Client: I have a 70-residue minibinder against Peroxiredoxin-2. How does the starting design sit on it?

Target: MKPYEAWVKENKMASGNACIGKTAPDFQATAVVDGAFKQLKLSDYRGKYVVLFFYPLDFTFVCPTEIIAFSERAEEFRKLNCEVVGASVDSHFTHLAWINTPRKEGGLGQLNIPLVADLTHSIAADYGVLKEDEGIAYRGLFIIDNKGILRQITVNDLPVGRSVDETLRLVQAFQHTDKHGEVCPAGWSPGSDTIKPTVKDSKEYFSKQN

Starting design: SEAEAERMRTIRFLIAVLRSEVREMRRYIRRIKEAGGDESERARLRIRLYEAARRFIGTSMVLIDVILAQ

A model of the two together, with the target as the first chain:
């Protein structure tokens, strides 16, 4: 192998390994769970869908609205056999301090989802969302299925948060196709028609649309 | 005792986190100076500095709680 080709291969492997259709990168880290410190391992979630989302930093003025929105709606995900997990580069003590800060004072208050402490930045790096010049995470959101396979990636730059409604929609769409083998068309919502992936059965869908 | 050794390790870890948070604030102070007359950038960086100070205060309160919890 020529030196250039070896260098490209080494650098490609160092750039992150979160690929749709592949096993999501595993990790084990301290998380704040119901006000207590616990070890959280992604591979322990086999059998459930996981929404893993990153945010840049604790105690920012923008981040709490997004985290609170996912936390307040965590039960909607749990009804779908899906757990929601947040992560940033801050320590678990900083997470706890922010959780213990009242919402009226810019804190999170009590949360219904875990917050993972990515102290070494390795989780953000493995998921390809580490902003290396600042040592913080971009707003990445990853949908991981019950077999640990990465199914969907959203990455927003720092100023724009993610939609809980769209995340719920995507989880439900993937679970529907997992169960039925059907295709969810553009903008599909639960209860809408789907496309069966044969020529005969797909004509059924298209005839209904007009 | 083992419990007291673990408590001291926690305190040392918290002090290390606090030192990192001070370094973060110092970086924002430096960037504000470097922004010169760019008023919109200075305003943005002041917000970042205030956010960093909030992290330091929050972590400091956790350290106090650990010290007082004996």
């Amino acid at each position: 192998m020529k030196p250039y080709e070896a260098w490209v291969k080494e650098n490609k492997m160092a750039s992150g390994n979160a690929c749709i259709g592949k096993t999501a990168p595993d990790f084990q880290a301290t998380a704040v769970v119901d006000g207590a410190f616990k070890q959280l391992k992604l591979s322990d979630y086999r059998g459930k869908y996981v929404v893993l989302f990153f945010y840049p930093l604790d105690f920012t003025f923008v981040c709490p609205t997004e985290i609170i929105a996912f936390s307040e709606r965590a039960e909607e995900f749990r009804k779908l056999n899906c757990e929601v997990v947040g992560a940033s580069v801050d320590s678990h003590f900083t997470h706890l301090a922010w959780i213990n800060t009242p919402r009226k004072e810019g804190g999170l208050g009590q949360l219904n989802i875990p917050l993972v402490a990515d102290l070494t930045h390795s989780i953000a790096a493995d998921y390809g969302v580490l902003k290396e010049d600042e040592g913080i995470a971009y707003r990445g959101l990853f949908i991981i299925d019950n077999k640990g396979i990465l199914r969907q990636i959203t990455v927003n730059d720092l100023p724009v948060g993610r939609s809980v409604d769209e995340t719920l929609r995507l989880v439900q769409a993937f679970q529907h196709t997992d169960k039925h083998g059907e295709v969810c068309p553009a903008g599909w919502s639960p209860g809408s028609d789907t496309i069966k992936p044969t020529v005969k059965d797909s004509k059924e869908y298209f005839s209904k649309q007009n | 005792s083992e419990a007291e050794a673990e408590r001291m390790r926690t305190i040392r870890f918290l002090i290390a986190v606090l030192r990192s948070e001070v370094r973060e604030m110092r970086r924002y102070i430096r960037r504000i100076k470097e922004a010169g007359g760019d008023e919109s950038e200075r305003a943005r960086l002041r917000i970042r500095l205030y956010e960093a100070a909030r992290r330091f205060i929050g972590t400091s309160m956790v350290l106090i709680d650990v010290i007082l919890a004996q």

Consultant: It uses two helices. On the first, Thr10, Phe13 and Leu14 gather around target Phe93, with Phe13 also reaching target His92 and Leu119. Binder Val17 rests on target Ser91, and binder Glu21 hydrogen-bonds to target Thr94.

On the second helix, Ile47, Tyr50, Glu51, Arg54 and Arg55 line the target loop running from Leu57 to Phe61, and the last three hydrogen-bond to its backbone. Binder Thr59 bonds to target Thr94, and binder Val62 lies against target Phe93 and Ala97. All the structures and outcomes here are computed predictions, not laboratory measurements.

Client: Taking that design as the running best, does binding survive the edit of Arg54 to Tyr intact?

Consultant: No, it is predicted to weaken sharply. Binder Arg54 lies against target Phe59 and Phe61 and hydrogen-bonds to the target backbone at Phe59, Glu105 and Gly106. With tyrosine, the binder cannot be placed reliably. A broad, rigid ring may fit poorly between these loops.

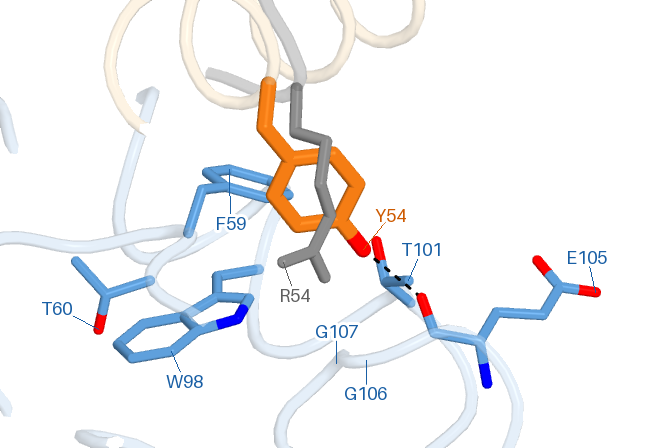
Arg54 to Tyr, with the old side chain gray, the new one orange and target residues blue, including Phe59, Glu105 and Gly106. Each close-up shows one of several predicted models, with close polar atoms joined by dashes; only those that persist from model to model count as bonds in the text.

Client: Would Ile11 to Val tighten or loosen the grip on the target?

Consultant: Neither, according to the prediction. This first-helix position makes no lasting target contact with either side chain, so trimming a carbon probably goes unnoticed at the interface. Ile11 stays.

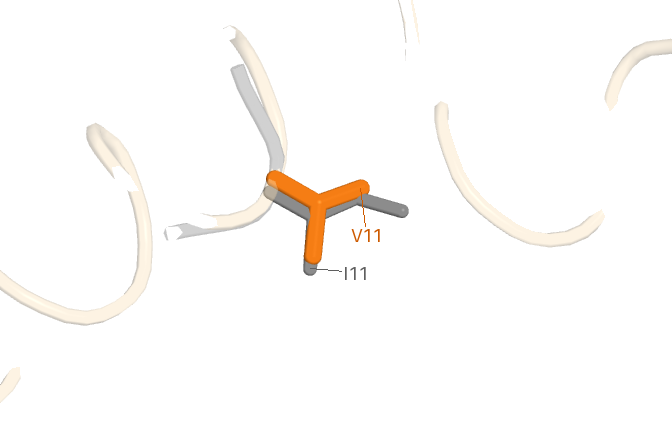
Ile11 to Val, with no target residue near enough to be drawn.

Client: Does the Glu51 to Trp variant gain or lose affinity compared with the running best?

Consultant: It loses a great deal of predicted affinity. Binder Glu51 fits against target Thr60 and Phe61 and hydrogen-bonds to the backbone of the latter. Tryptophan leaves no trustworthy bound arrangement. Its double ring is likely too bulky here, and it cannot accept a hydrogen bond as glutamate does.

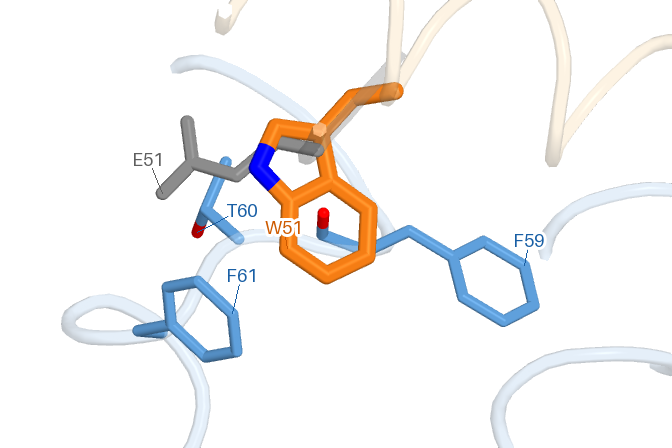
Glu51 to Trp beside target Phe59, Thr60 and Phe61.

Client: What is the expected effect of Arg54 to Met on binding?

Consultant: It is expected to diminish binding. Methionine still touches target Phe59, but gives up target Phe61 and the backbone hydrogen bonds. Binder Thr59 also loses its bond to target Thr94. This step cannot tell us which of those losses, if any, causes the drop.

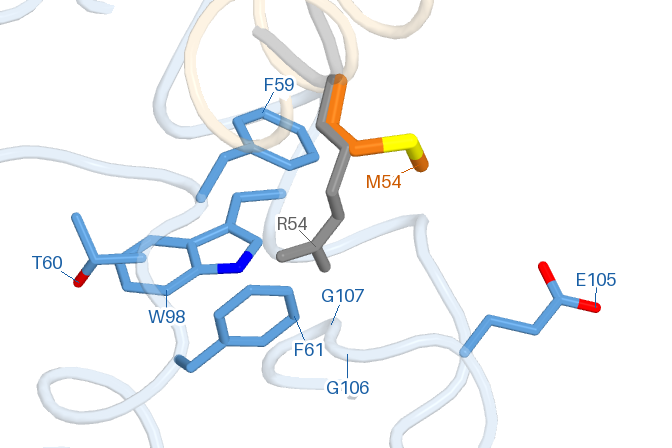
Arg54 to Met among target residues including Phe59, Phe61, Trp98 and Gly106.

Client: Does Gly58 to Phe give better affinity than the running best has?

Consultant: No, far poorer predicted affinity. Binder Gly58, on the second helix, only grazes target Phe59 and Ala97, and the phenylalanine variant finds no convincing position on the target. I infer that having no side chain here lets the helix come close, leaving little room for a ring.

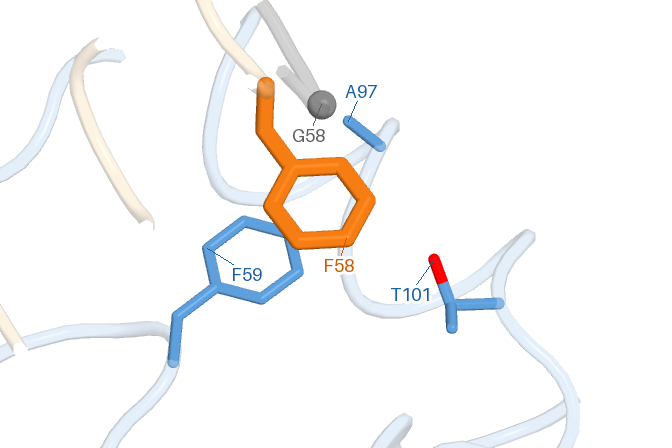
Gly58 to Phe beside target Phe59, Ala97 and Thr101.

Client: Does Glu21 to Ile sacrifice binding strength?

Consultant: No, predicted strength improves, and Ile21 is carried forward in the new running best. The first helix gives up its hydrogen bond to target Thr94, and isoleucine makes no stable contact in its place. However, binder Arg55 gains a salt bridge with target Asp90. Removing a nearby negative charge may free that arginine to pair with the target.

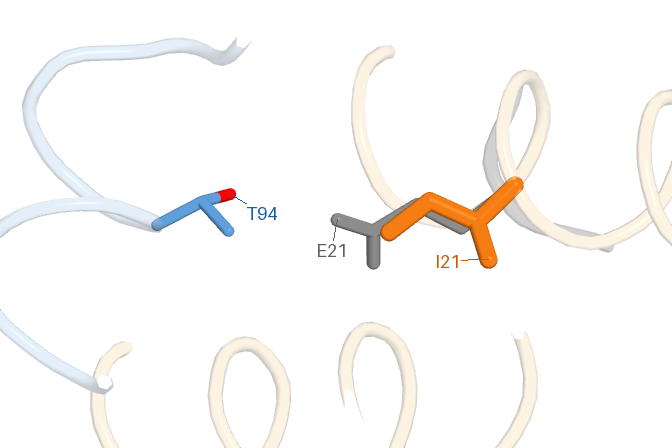
Glu21 to Ile beside target Thr94.

Client: With Ile21 in place, does binding survive Arg54 to Met intact?

Consultant: No, modelled binding weakens here too. In this design, binder Arg54 bonds to the backbone of target Phe59 and Gly106 and leans on target Phe59 and Phe61. Methionine retains only the packing against Phe59. The bond from binder Thr59 is not lost this time, which suggests the cost arises at position 54 itself.

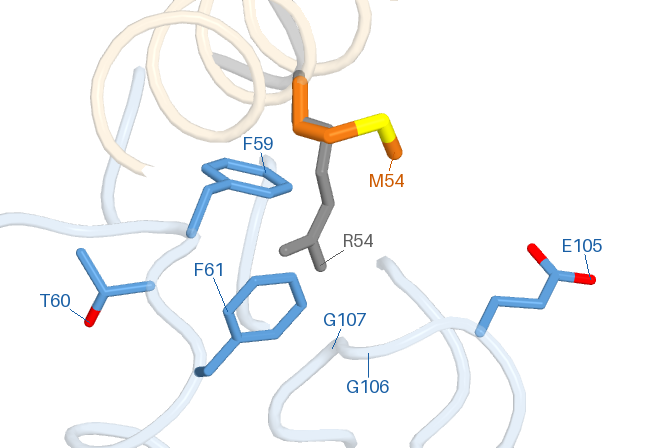
Arg54 to Met in the Ile21 design, near target Phe59, Phe61, Glu105 and Gly106.

Client: Would Glu24 to Met tighten or loosen the grip?

Consultant: Loosen it greatly, the prediction says. Binder Glu24, on the first helix, merely brushes target Leu57, yet the methionine variant has no dependable placement. So faint a contact does not explain the result, though the negative charge may matter.

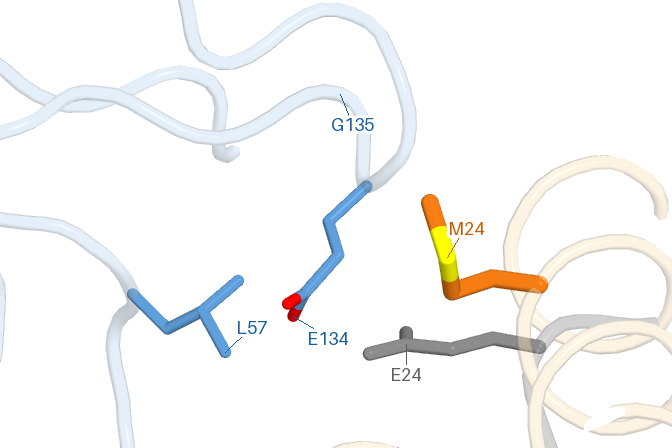
Glu24 to Met near target Leu57, Glu134 and Gly135.

Client: Does the Glu51 to His variant gain or lose affinity?

Consultant: It loses predicted affinity. Histidine keeps the contacts with target Thr60 and Phe61, including the backbone hydrogen bond, but lacks the contact glutamate now makes with target Phe59. Binder Arg55 also loses its bond to the backbone of target Asp58. The ring seems to imitate glutamate only partly, while unsettling a neighbour one helical turn away.

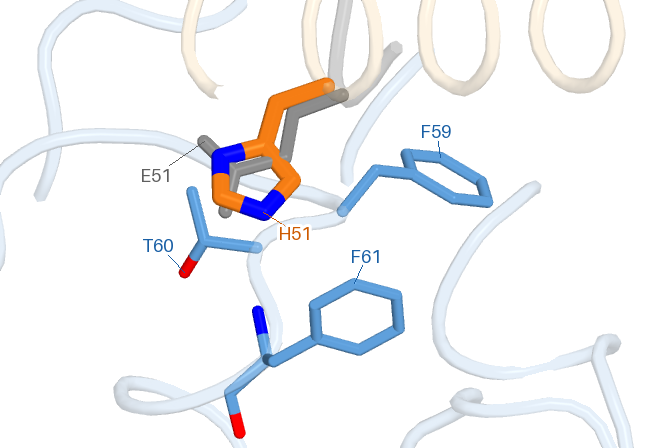
Glu51 to His beside target Phe59, Thr60 and Phe61.

Client: What effect should I expect from Phe13 to Glu?

Consultant: It is expected to enhance binding, so Glu13 joins Ile21 in the running best. The phenylalanine touches target Ser91, His92, Phe93 and Leu119, whereas glutamate touches only Phe93. On the other helix, binder Arg44 gains a salt bridge with target Glu134. Perhaps removing the ring lets the binder settle differently; the local contacts alone do not account for the gain.

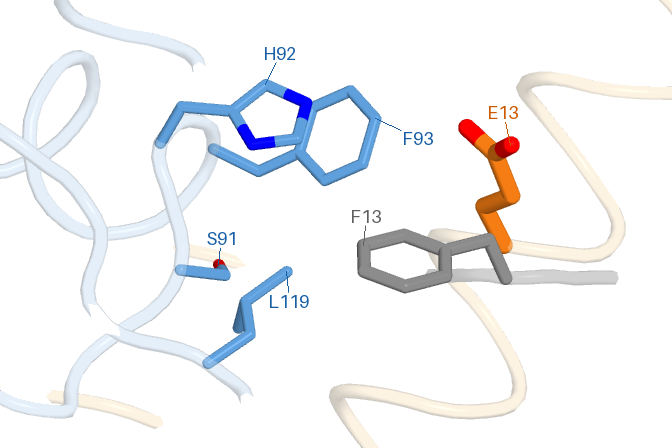
Phe13 to Glu near target Ser91, His92, Phe93 and Leu119.

Client: Does Leu14 to Tyr give better affinity than this running best has?

Consultant: No, much poorer computed affinity. Tyrosine touches target Phe93 just as leucine does, but binder Thr10 and Val62 both lose their hold on that ring. The larger side chain probably pries apart a snug cluster formed by both helices.

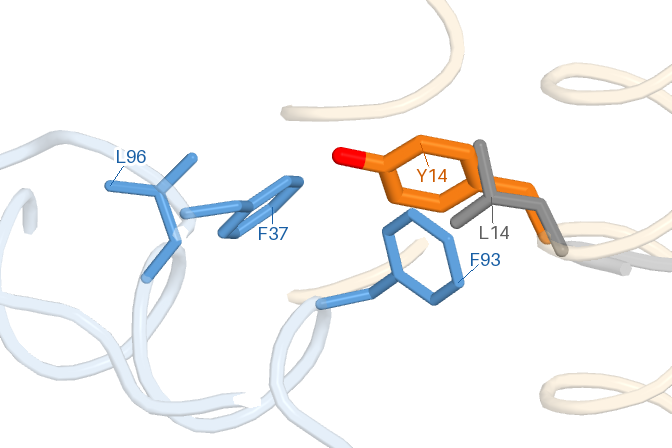
Leu14 to Tyr near target Phe37, Phe93 and Leu96.

Client: Does Val62 to Ile sacrifice binding strength?

Consultant: No, predicted strength is about preserved. Isoleucine keeps target Phe93 and Ala97 and also reaches target Leu96, while binder Tyr50 slips off target Phe61. The hydrophobic patch appears to accept an extra carbon, and the gain and loss may cancel. Val62 stays.

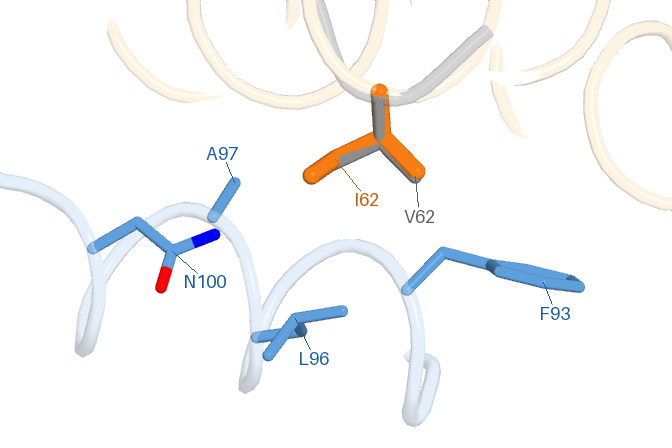
Val62 to Ile near target Phe93, Leu96, Ala97 and Asn100.

Client: Does binding survive Glu24 to Asp intact?

Consultant: Yes, essentially intact in the prediction. The shorter side chain loses its light touch on target Leu57, and binder Ile47 comes away from target Phe61. Set beside methionine, this suggests that an acidic or polar group matters more here than the contact. Glu24 is retained.

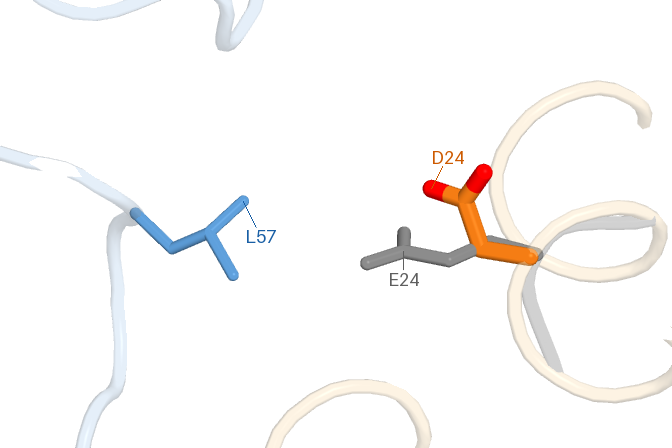
Glu24 to Asp near target Leu57.

Client: Would Glu51 to Lys tighten or loosen the grip?

Consultant: It is predicted to loosen it severely. Glutamate nestles against target Phe59, Thr60 and Phe61, while lysine yields no credible complex. Lysine reverses the charge and cannot accept a backbone hydrogen bond, which probably suits this loop poorly.

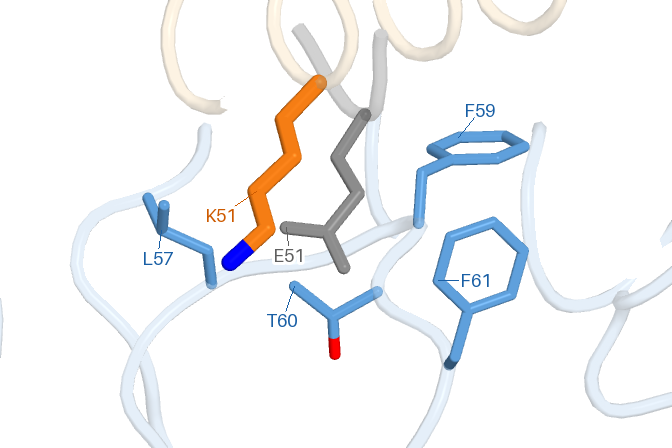
Glu51 to Lys near target Leu57, Phe59, Thr60 and Phe61.

Client: Does the Arg54 to Leu variant gain or lose affinity?

Consultant: Neither; predicted affinity is roughly conserved, and Arg54 stays. Leucine keeps only the packing on target Phe59, dropping target Phe61 and the backbone bonds to target Phe59 and Gly106. Those bonds therefore look dispensable, at least in this design. Methionine makes the same contact and fares worse, so contacts do not explain the difference. Leucine's branched shape could matter, as could binder Glu13, which both methionine variants lack.

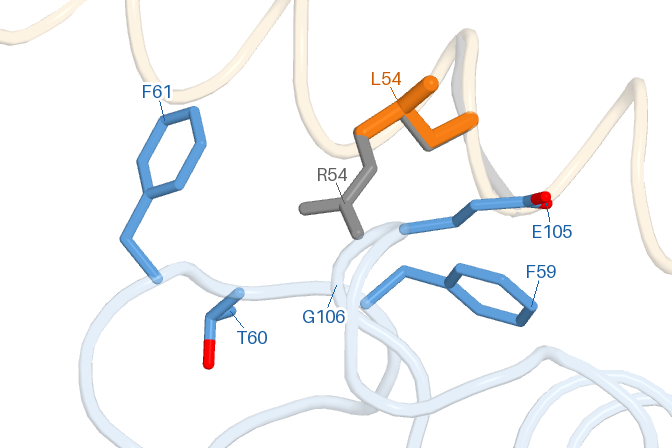
Arg54 to Leu near target Phe59, Thr60, Phe61, Glu105 and Gly106.

Client: What is the expected effect of Arg31 to His?

Consultant: It is expected to have little or no effect. Binder Arg31, on the first helix, hydrogen-bonds to the backbone of target Asp133, and histidine makes no persistent contact. That bond is probably peripheral and easily replaced by water. The running best keeps Arg31.

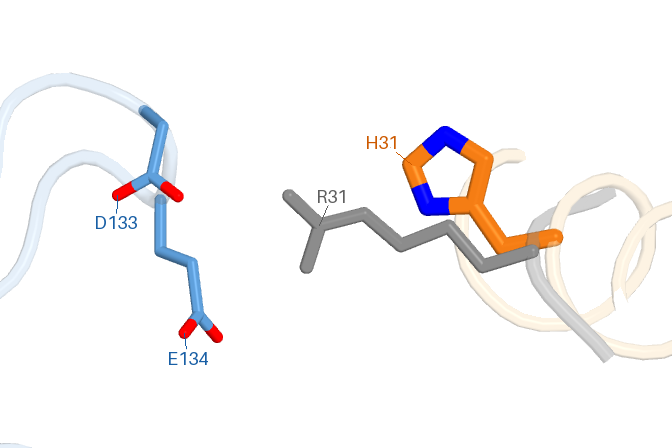
Arg31 to His near target Asp133 and Glu134.

Client: Does Arg48 to Gln give better affinity than the running best has?

Consultant: No, about equal predicted affinity, so the edit is not kept. Binder Arg48, on the second helix, forms a salt bridge with target Glu134. Neutral glutamine hardly reaches that residue, and the bridge from binder Arg44 disappears too. These charge pairs may add little, as is common for salt bridges exposed to water. That is also a reason not to credit the Arg44 bridge for the gain from Phe13 to Glu.

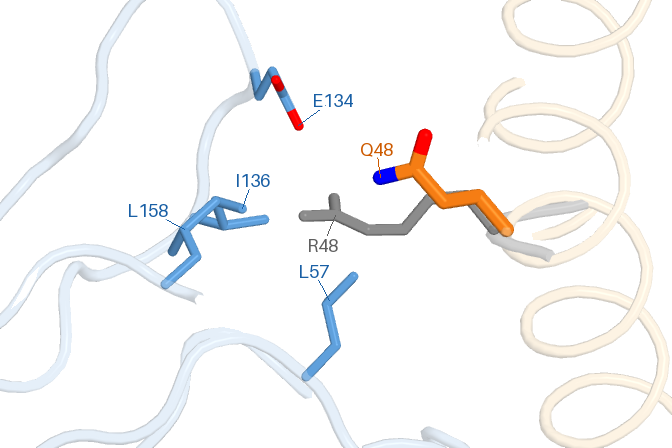
Arg48 to Gln near target Leu57, Glu134, Ile136 and Leu158.

Client: Which design comes out best overall?

Consultant: The one carrying Glu21 to Ile and Phe13 to Glu. It ranks far above the start in predicted binding, and its interface is modelled with confidence.

Final design: SEAEAERMRTIRELIAVLRSIVREMRRYIRRIKEAGGDESERARLRIRLYEAARRFIGTSMVLIDVILAQ

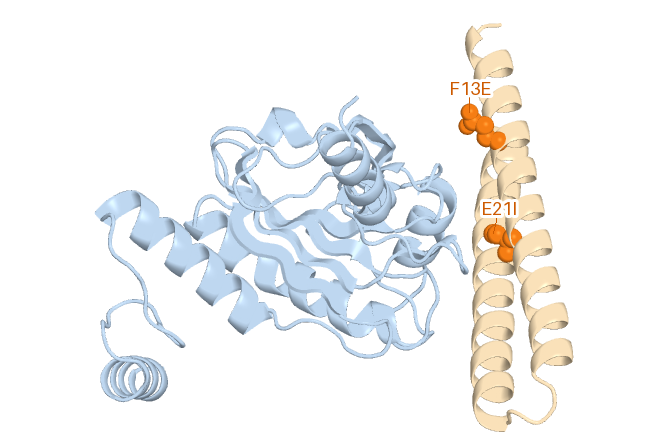
The whole final complex, with the target pale blue, the binder pale orange and binder Glu13 and Ile21 as orange spheres.

Client: So what does this target want from a binder?

Consultant: The predictions favor a close fit at two patches. Around target Phe93 and Ala97, they favor modest side chains on the binder: threonine at 10, leucine at 14, and valine or isoleucine at 62. Along the target loop from Leu57 to Phe61, they favor glutamate at binder position 51, arginine or leucine at 54, and glycine at 58. Binder Arg55 bonds to that loop and to target Asp90, and binder Thr59 to target Thr94, though no step tests either directly.

On the binder's first helix, they prefer glutamate to phenylalanine at 13, isoleucine to glutamate at 21, and an acidic residue at 24. The outlying bonds from binder Arg31 and Arg48 seem optional, so more contacts need not mean better predicted binding. The predictions argue against large rings at binder positions 14, 51, 54 and 58, histidine or lysine at 51, and methionine at 24 or 54.